Q: An isoleucine flanked by cysteines sits on a loop of the target, a DUF2769 domain-containing protein from Methanomicrobiales. A 65-residue minibinder is modelled against that site.

Target: MDKFTEMREKMDKMPAEEKEQAMIKNRSMCICGECPTYSSCMKEKDELLYCLNGKSVCPAVMKGCICPTCPVTGMMGLGKAYYCARGSEQELRGK

Starting binder: MTKREVIAELRRRFPHFDPEFIRIYVKHQLKLKGLSTEDDTEVSEEFFQDLLRLFREESIYELNQ

Co-folded model of the target and the binder:
């Protein structure tokens, strides 16, 4: 079982309060707001964590992916890329 | 190698990437490893080789788009 699946299963079993704290931590570590692809539309909607939440509702003009340098990537065992334009890790694994 | 030299070499080897993307990528890789982000920060050969690998993977992804 890979790290992403282990972490997802662990989070699914967490009490709601603990899960909320984990998501707050993930959001605090997220570097999407500093990515070249991050647009004013994305900022106005306060979007982050595309890797977990799914693709942006905004048009995404891809300018290279910095997700390999994001702390959330290692912590959650993420292995895909361009989540803001393509969908979450789980969605991309299903494709 | 310093951060400045790493960025210069990455720009030379990967001229198809936006210079701003390269700068931001290196900055966040340094932060991820707990290193200073100043231009004269010295980095190990291993750090530089990891960046080369990551940039080669990103180049392959772009070719397949």
């Amino acid at each position: 079982m890979d790290k992403f699946t282990e972490m997802r299963e662990k989070m699914d079993k967490m009490p709601a309060e603990e899960k909320e704290q984990a998501m707050i931590k993930n959001r605090s570590m997220c570097i999407c707001g500093e990515c070249p692809t991050y647009s004013s539309c994305m900022k106005e909607k306060d979007e982050l964590l595309y890797c977990l939440n799914g693709k942006s509702v905004c048009p995404a003009v891809m300018k290279g992916c910095i997700c390999p340098t994001c702390p959330v990537t290692g912590m959650m065992g993420l292995g895909k890329a361009y989540y803001c334009a393509r969908g979450s890790e789980q969605e991309l694994r299903g494709k | 190698m310093t951060k400045r030299e790493v960025i210069a070499e990455l720009r030379r080897r990967f001229p198809h990437f936006d210079p701003e993307f390269i700068r931001i990528y290196v900055k966040h890789q340094l932060k991820l490893k707990g290193l200073s982000t100043e231009d004269d920060t010295e980095v190990s050969e291993e750090f530089f080789q990891d960046l080369l690998r990551l940039f080669r993977e990103e180049s392959i992804y772009e070719l397949n788009q």

How do they meet?

A: The binder's second helix surrounds that isoleucine, target Ile66, while its third helix reaches target Cys65 and Tyr82. All structures and outcomes here are computed predictions, plausible but unconfirmed by measurement.

Q: Binder Lys27, in the second helix, forms a salt bridge with target Glu34. K27T would impair recognition of the target. True?

A: True, predicted recognition is impaired. Threonine makes no lasting contact, probably because it is short and uncharged, and binder Glu58 loses its hydrogen bond to the target's Cys65 backbone.

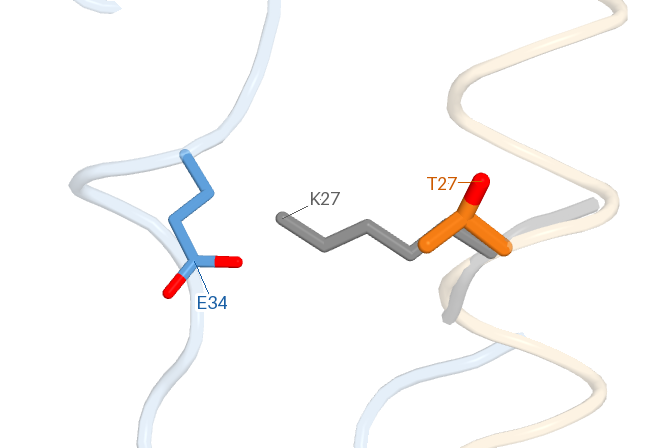
K27T beside target Glu34, with the old side chain gray, the new one orange and the target blue. Each close-up shows one of several predicted models, with close polar atoms joined by dashes; the discussion ignores those that don't recur across predictions.

Q: Binder Gln29 rests against target Thr69. Would Q29V be an upgrade?

A: No, a large predicted downgrade. Valine still meets Thr69, but binder His28 stops packing against target Glu34. A branched side chain that favors helices less may unsettle this stretch.

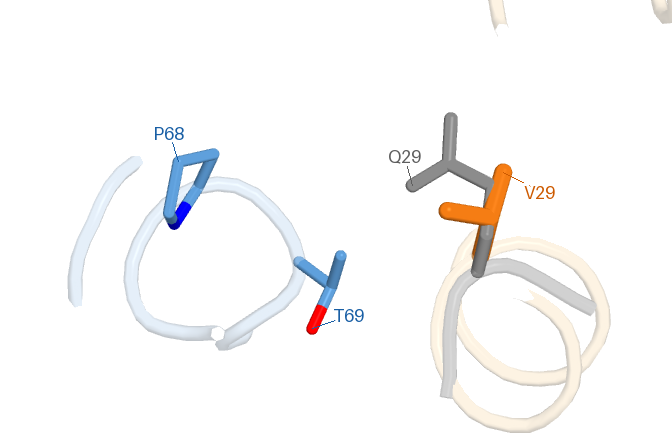
Q29V with target Pro68 and Thr69.

Q: Binder Leu32 lies against target Thr69 and Pro71. Is binding enhanced by L32F?

A: No, predicted binding is greatly diminished. Phenylalanine keeps both partners and adds target Cys70, so the contacts don't explain the drop.

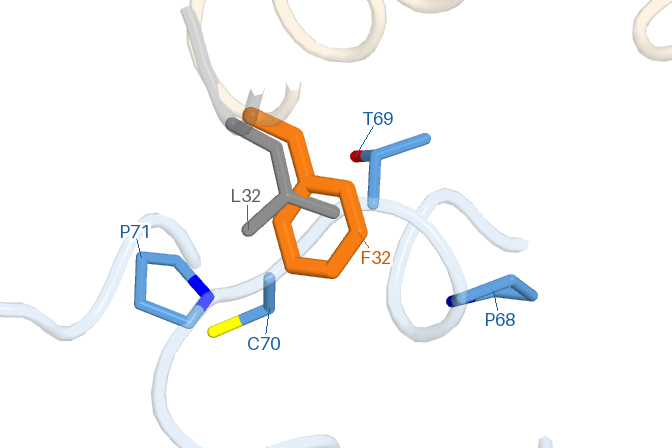
L32F with target Pro68, Thr69, Cys70 and Pro71.

Q: In the third helix, binder Tyr61 leans on target Tyr82. Is Y61F bad news for binding?

A: No, the prediction is neutral news, and the starting design remains the running best. Phenylalanine touches target Tyr82 and Arg86, while binder Glu58 loses its Cys65 backbone bond and its packing against Tyr82. Gains and losses may cancel.

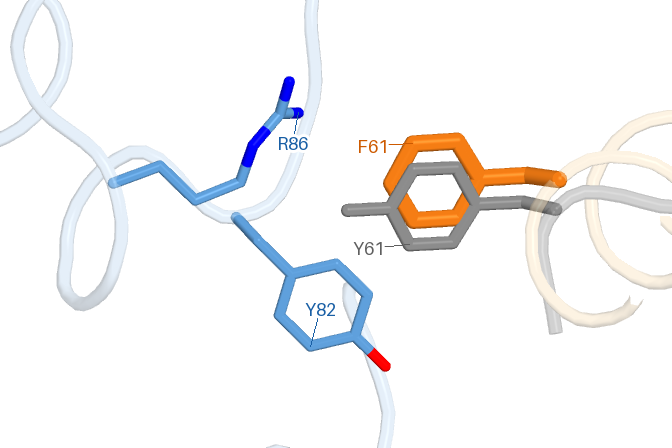
Y61F with target Tyr82 and Arg86.

Q: Binder Ile24, in the second helix, nestles against target Pro36 and Ile66. Does I24K reduce affinity?

A: Yes, it sharply reduces predicted affinity. The mutant cannot be placed reliably on the target, probably because a charge suits this nonpolar patch poorly.

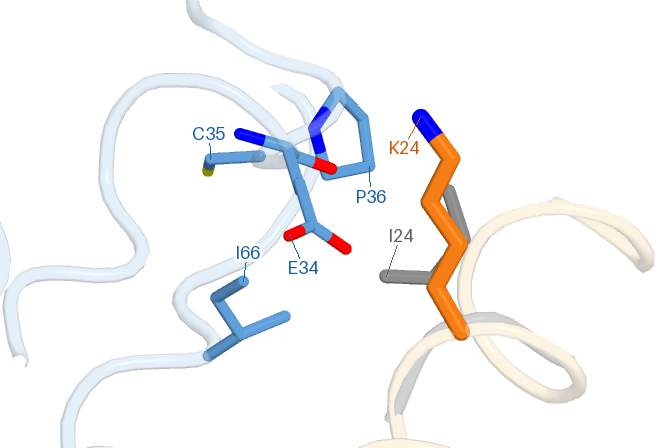
I24K laid onto the earlier design's pose, with target Glu34, Cys35, Pro36 and Ile66.

Q: Next door, binder Tyr25 covers target Ile66 and Thr69. Y25Q would impair recognition. True?

A: True, modelled recognition is badly impaired. Glutamine touches both and hydrogen-bonds to target Thr69 and the Cys65 backbone, but binder His28 loses its packing against target Glu34. The new bonds apparently cannot replace a broad ring.

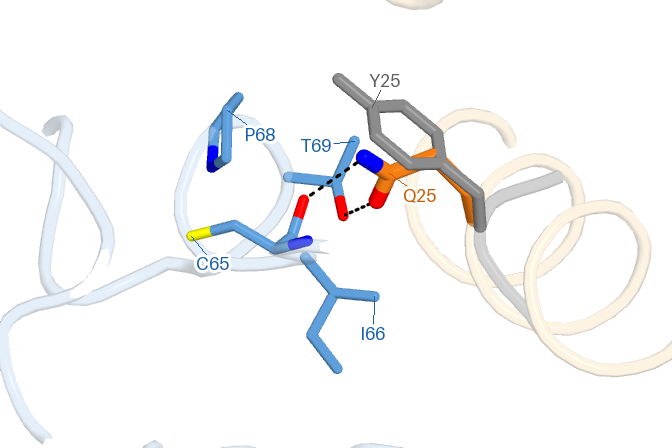
Y25Q with target Cys65, Ile66, Pro68 and Thr69.

Q: Binder Glu58, in the third helix, rests on target Tyr82 and hydrogen-bonds to it and to the Cys65 backbone. Suppose someone swaps in E58V. An upgrade?

A: No, a steep computed downgrade. Valine only grazes Cys65, and its side chain cannot hydrogen-bond, which is the likely cost. New contacts from binder Tyr25, Glu62 and Gln65 to target Pro68, Tyr82 and Met62, respectively, don't compensate.

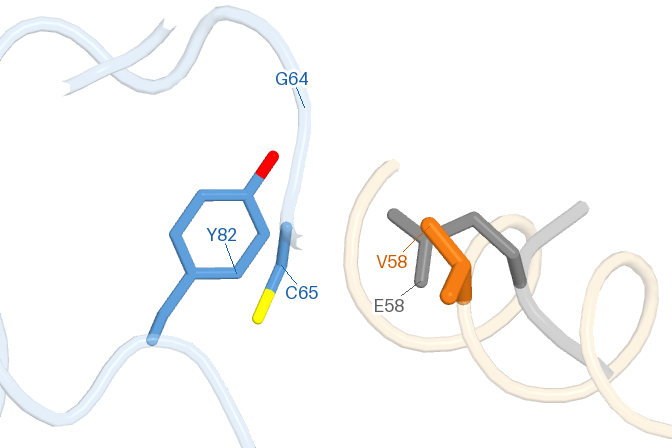
E58V with target Gly64, Cys65 and Tyr82.

Q: Back to binder Tyr61, lying against target Tyr82. Is binding enhanced by Y61N?

A: Yes, predicted binding is enhanced, and this mutant becomes the running best. Asparagine hardly reaches Tyr82, but binder Gln65 now settles against that ring. A smaller residue may leave room for the binder's tail.

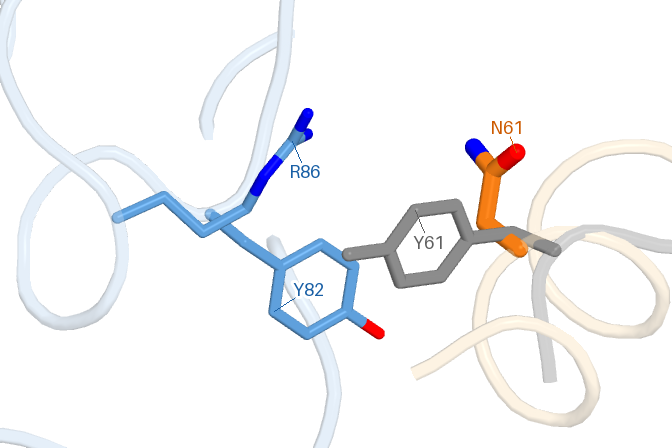
Y61N with target Tyr82 and Arg86.

Q: With Y61N in place, binder Glu58 touches and hydrogen-bonds to both target Cys65 and Tyr82. Frankly, is E58V bad news here?

A: Yes, predicted binding suffers heavily. Valine holds no stable contact, though binder Tyr25 picks up target Pro68. The glutamate's polar tip seems to matter in this background too.

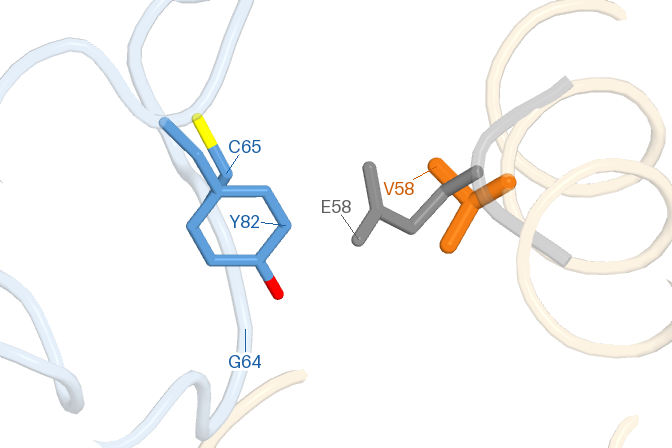
E58V with target Gly64, Cys65 and Tyr82.

Q: Does E58G, replacing that same partner of target Cys65 and Tyr82, reduce affinity?

A: Yes, expected affinity falls a long way. Glycine has no hold on the target, and binder Gln65 leaves Tyr82. Besides losing the hydrogen bonds, glycine may loosen the helix.

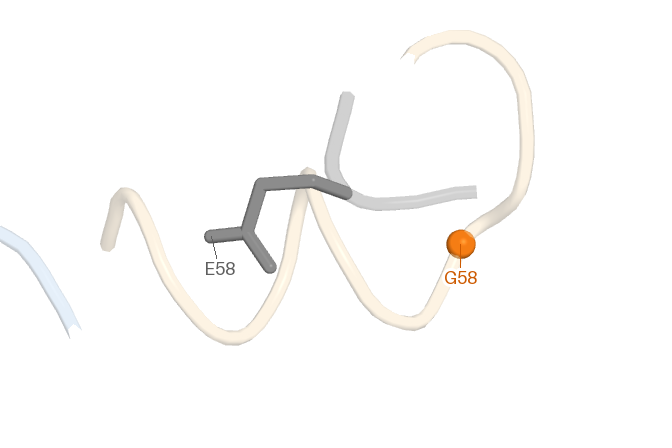
E58G, with the old binder laid onto the new pose and no target residue near enough to draw.

Q: Binder Ile24 still sits against target Pro36 and Ile66. I24R would impair recognition. True?

A: True, predicted recognition is severely impaired, and no trustworthy bound arrangement emerges. As with lysine, a long, charged side chain probably fits badly between nonpolar partners.

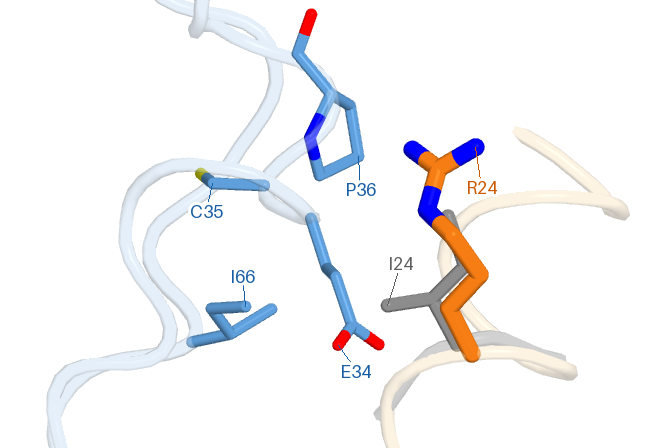
I24R laid onto the earlier design's pose, with target Glu34, Cys35, Pro36 and Ile66.

Q: Binder Leu54, in the third helix, just brushes target Pro68. Would swapping in L54F be an upgrade?

A: No, a major predicted downgrade. Phenylalanine only skims target Cys65 and Pro68. Binder His28 gains target Thr69, but binder Glu58 loses both hydrogen bonds and its Tyr82 packing, suggesting that the added bulk displaces the helix.

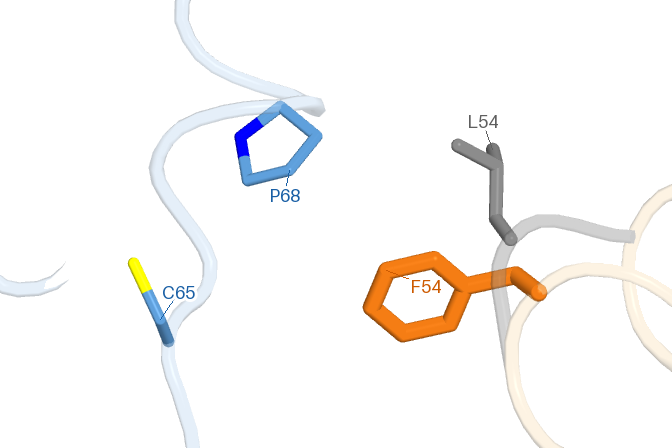
L54F with target Cys65 and Pro68.

Q: Farther along that helix, binder Glu62 makes only glancing contact with target Tyr82. Is binding enhanced by E62R?

A: Yes, computed binding is enhanced, and E62R joins Y61N in the running best. Arginine lightly touches target Lys63, Gly64 and Tyr82. Binder Gln65 gains target Met62, while binder Phe21 loses target Pro36. A better-seated tail may help, but these contacts leave the cause uncertain.

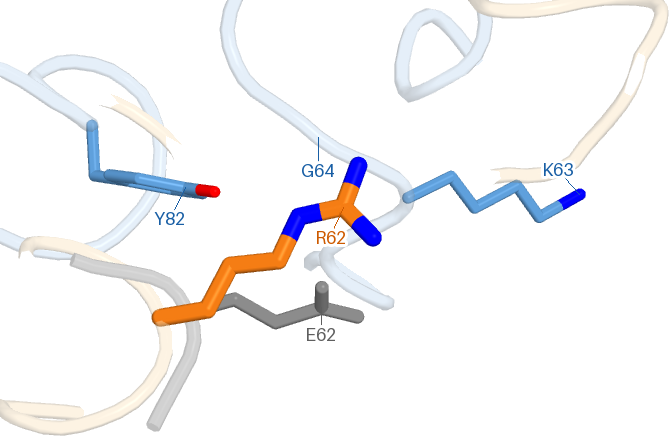
E62R with target Lys63, Gly64 and Tyr82.

Q: Binder Tyr25 still spans target Ile66 and Thr69. Is Y25V bad news for binding?

A: Yes, predicted binding suffers greatly. Valine scarcely reaches either, and binder Gln65 loses target Met62 and Tyr82, although binder Leu54 gains target Pro68. Valine is nonpolar but probably too small to stand in for the ring.

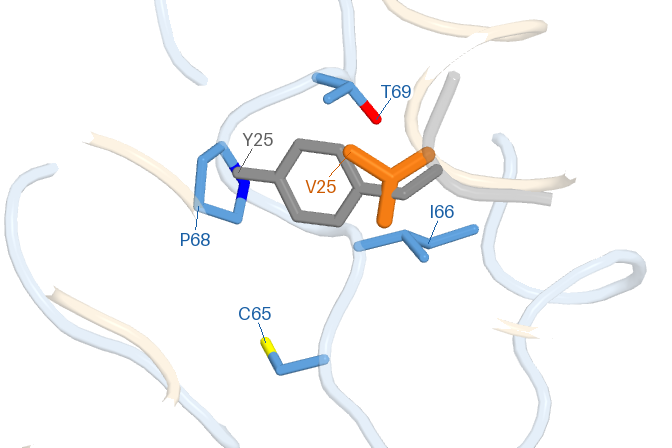
Y25V with target Cys65, Ile66, Pro68 and Thr69.

Q: And if Y25Q replaces that ring over target Ile66 and Thr69 in the running best, does it reduce affinity?

A: Yes, modelled affinity drops steeply. Glutamine again touches both and bonds to Thr69 and the Cys65 backbone. Binder Phe21, Glu58 and Arg62 gain contacts, while binder His28 and Gln65 lose packing against target Glu34 and Tyr82. The missing aromatic surface remains the likeliest cause.

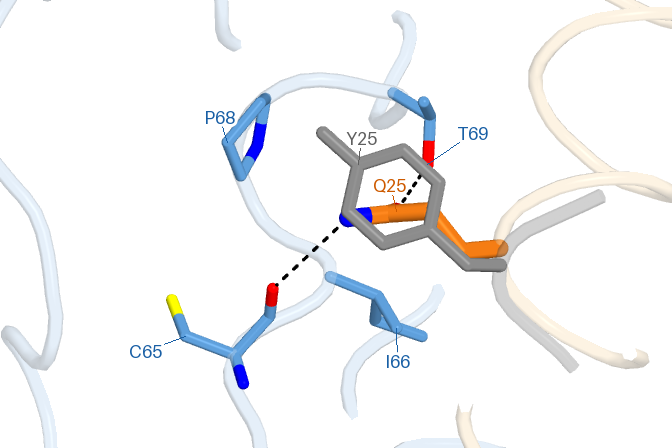
Y25Q with target Cys65, Ile66, Pro68 and Thr69.

Q: Binder Phe21, in the second helix, lies across target Gly64, Cys65 and Ile66. F21H would impair recognition. True?

A: True, predicted recognition is strongly impaired. Histidine touches target Pro36 and Gly64 and bonds to the Cys65 backbone, and binder Tyr25 gains target Pro68. But histidine loses Ile66, which suggests that this loop prefers a larger, less polar ring.

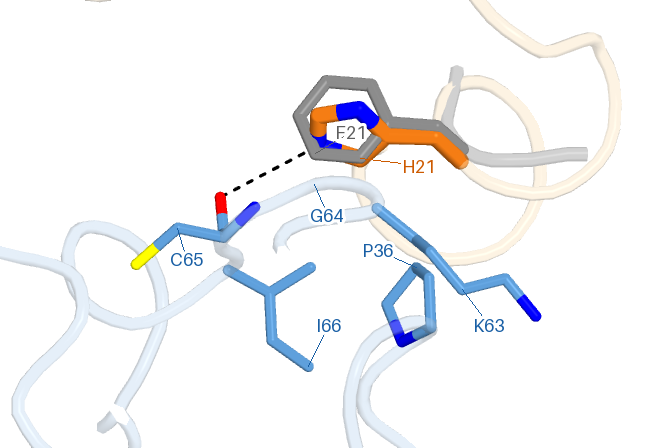
F21H with target Pro36, Lys63, Gly64, Cys65 and Ile66.

Q: Which design comes out best overall?

A: The one carrying the mutations Y61N and E62R. It is predicted to bind far better than the start, with a confidently modelled interface.

Its sequence: MTKREVIAELRRRFPHFDPEFIRIYVKHQLKLKGLSTEDDTEVSEEFFQDLLRLFREESINRLNQ

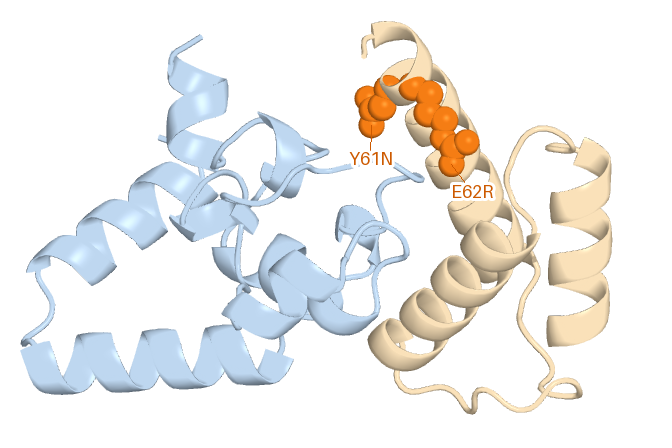
The whole final complex, with the target pale blue, the binder pale orange and the side chains changed by Y61N and E62R as orange spheres.

Q: So what does this target want from a binder?

A: The predictions favor a nonpolar cluster around target Ile66, made of aromatic rings at binder Phe21 and Tyr25 and an aliphatic side chain at Ile24. Beside it, they favor keeping binder Gln29 and Leu32 against target Thr69.

They also favor polar anchors on either side. Binder Lys27 supplies a positive charge and His28 a hydrogen bond to target Glu34, while binder Glu58 hydrogen-bonds to target Tyr82 and the Cys65 backbone. The gains come at the rim, where a small polar residue at binder position 61 and arginine at 62 accompany binder Gln65 settling onto target Met62 and Tyr82.

The predictions argue against long, positive side chains at binder position 24, bulky rings at 32 or 54, valine at 29, and stripping the charged groups from 27 or 58. They also disfavor trading the large rings at 21 and 25 for smaller side chains, even ones that add hydrogen bonds.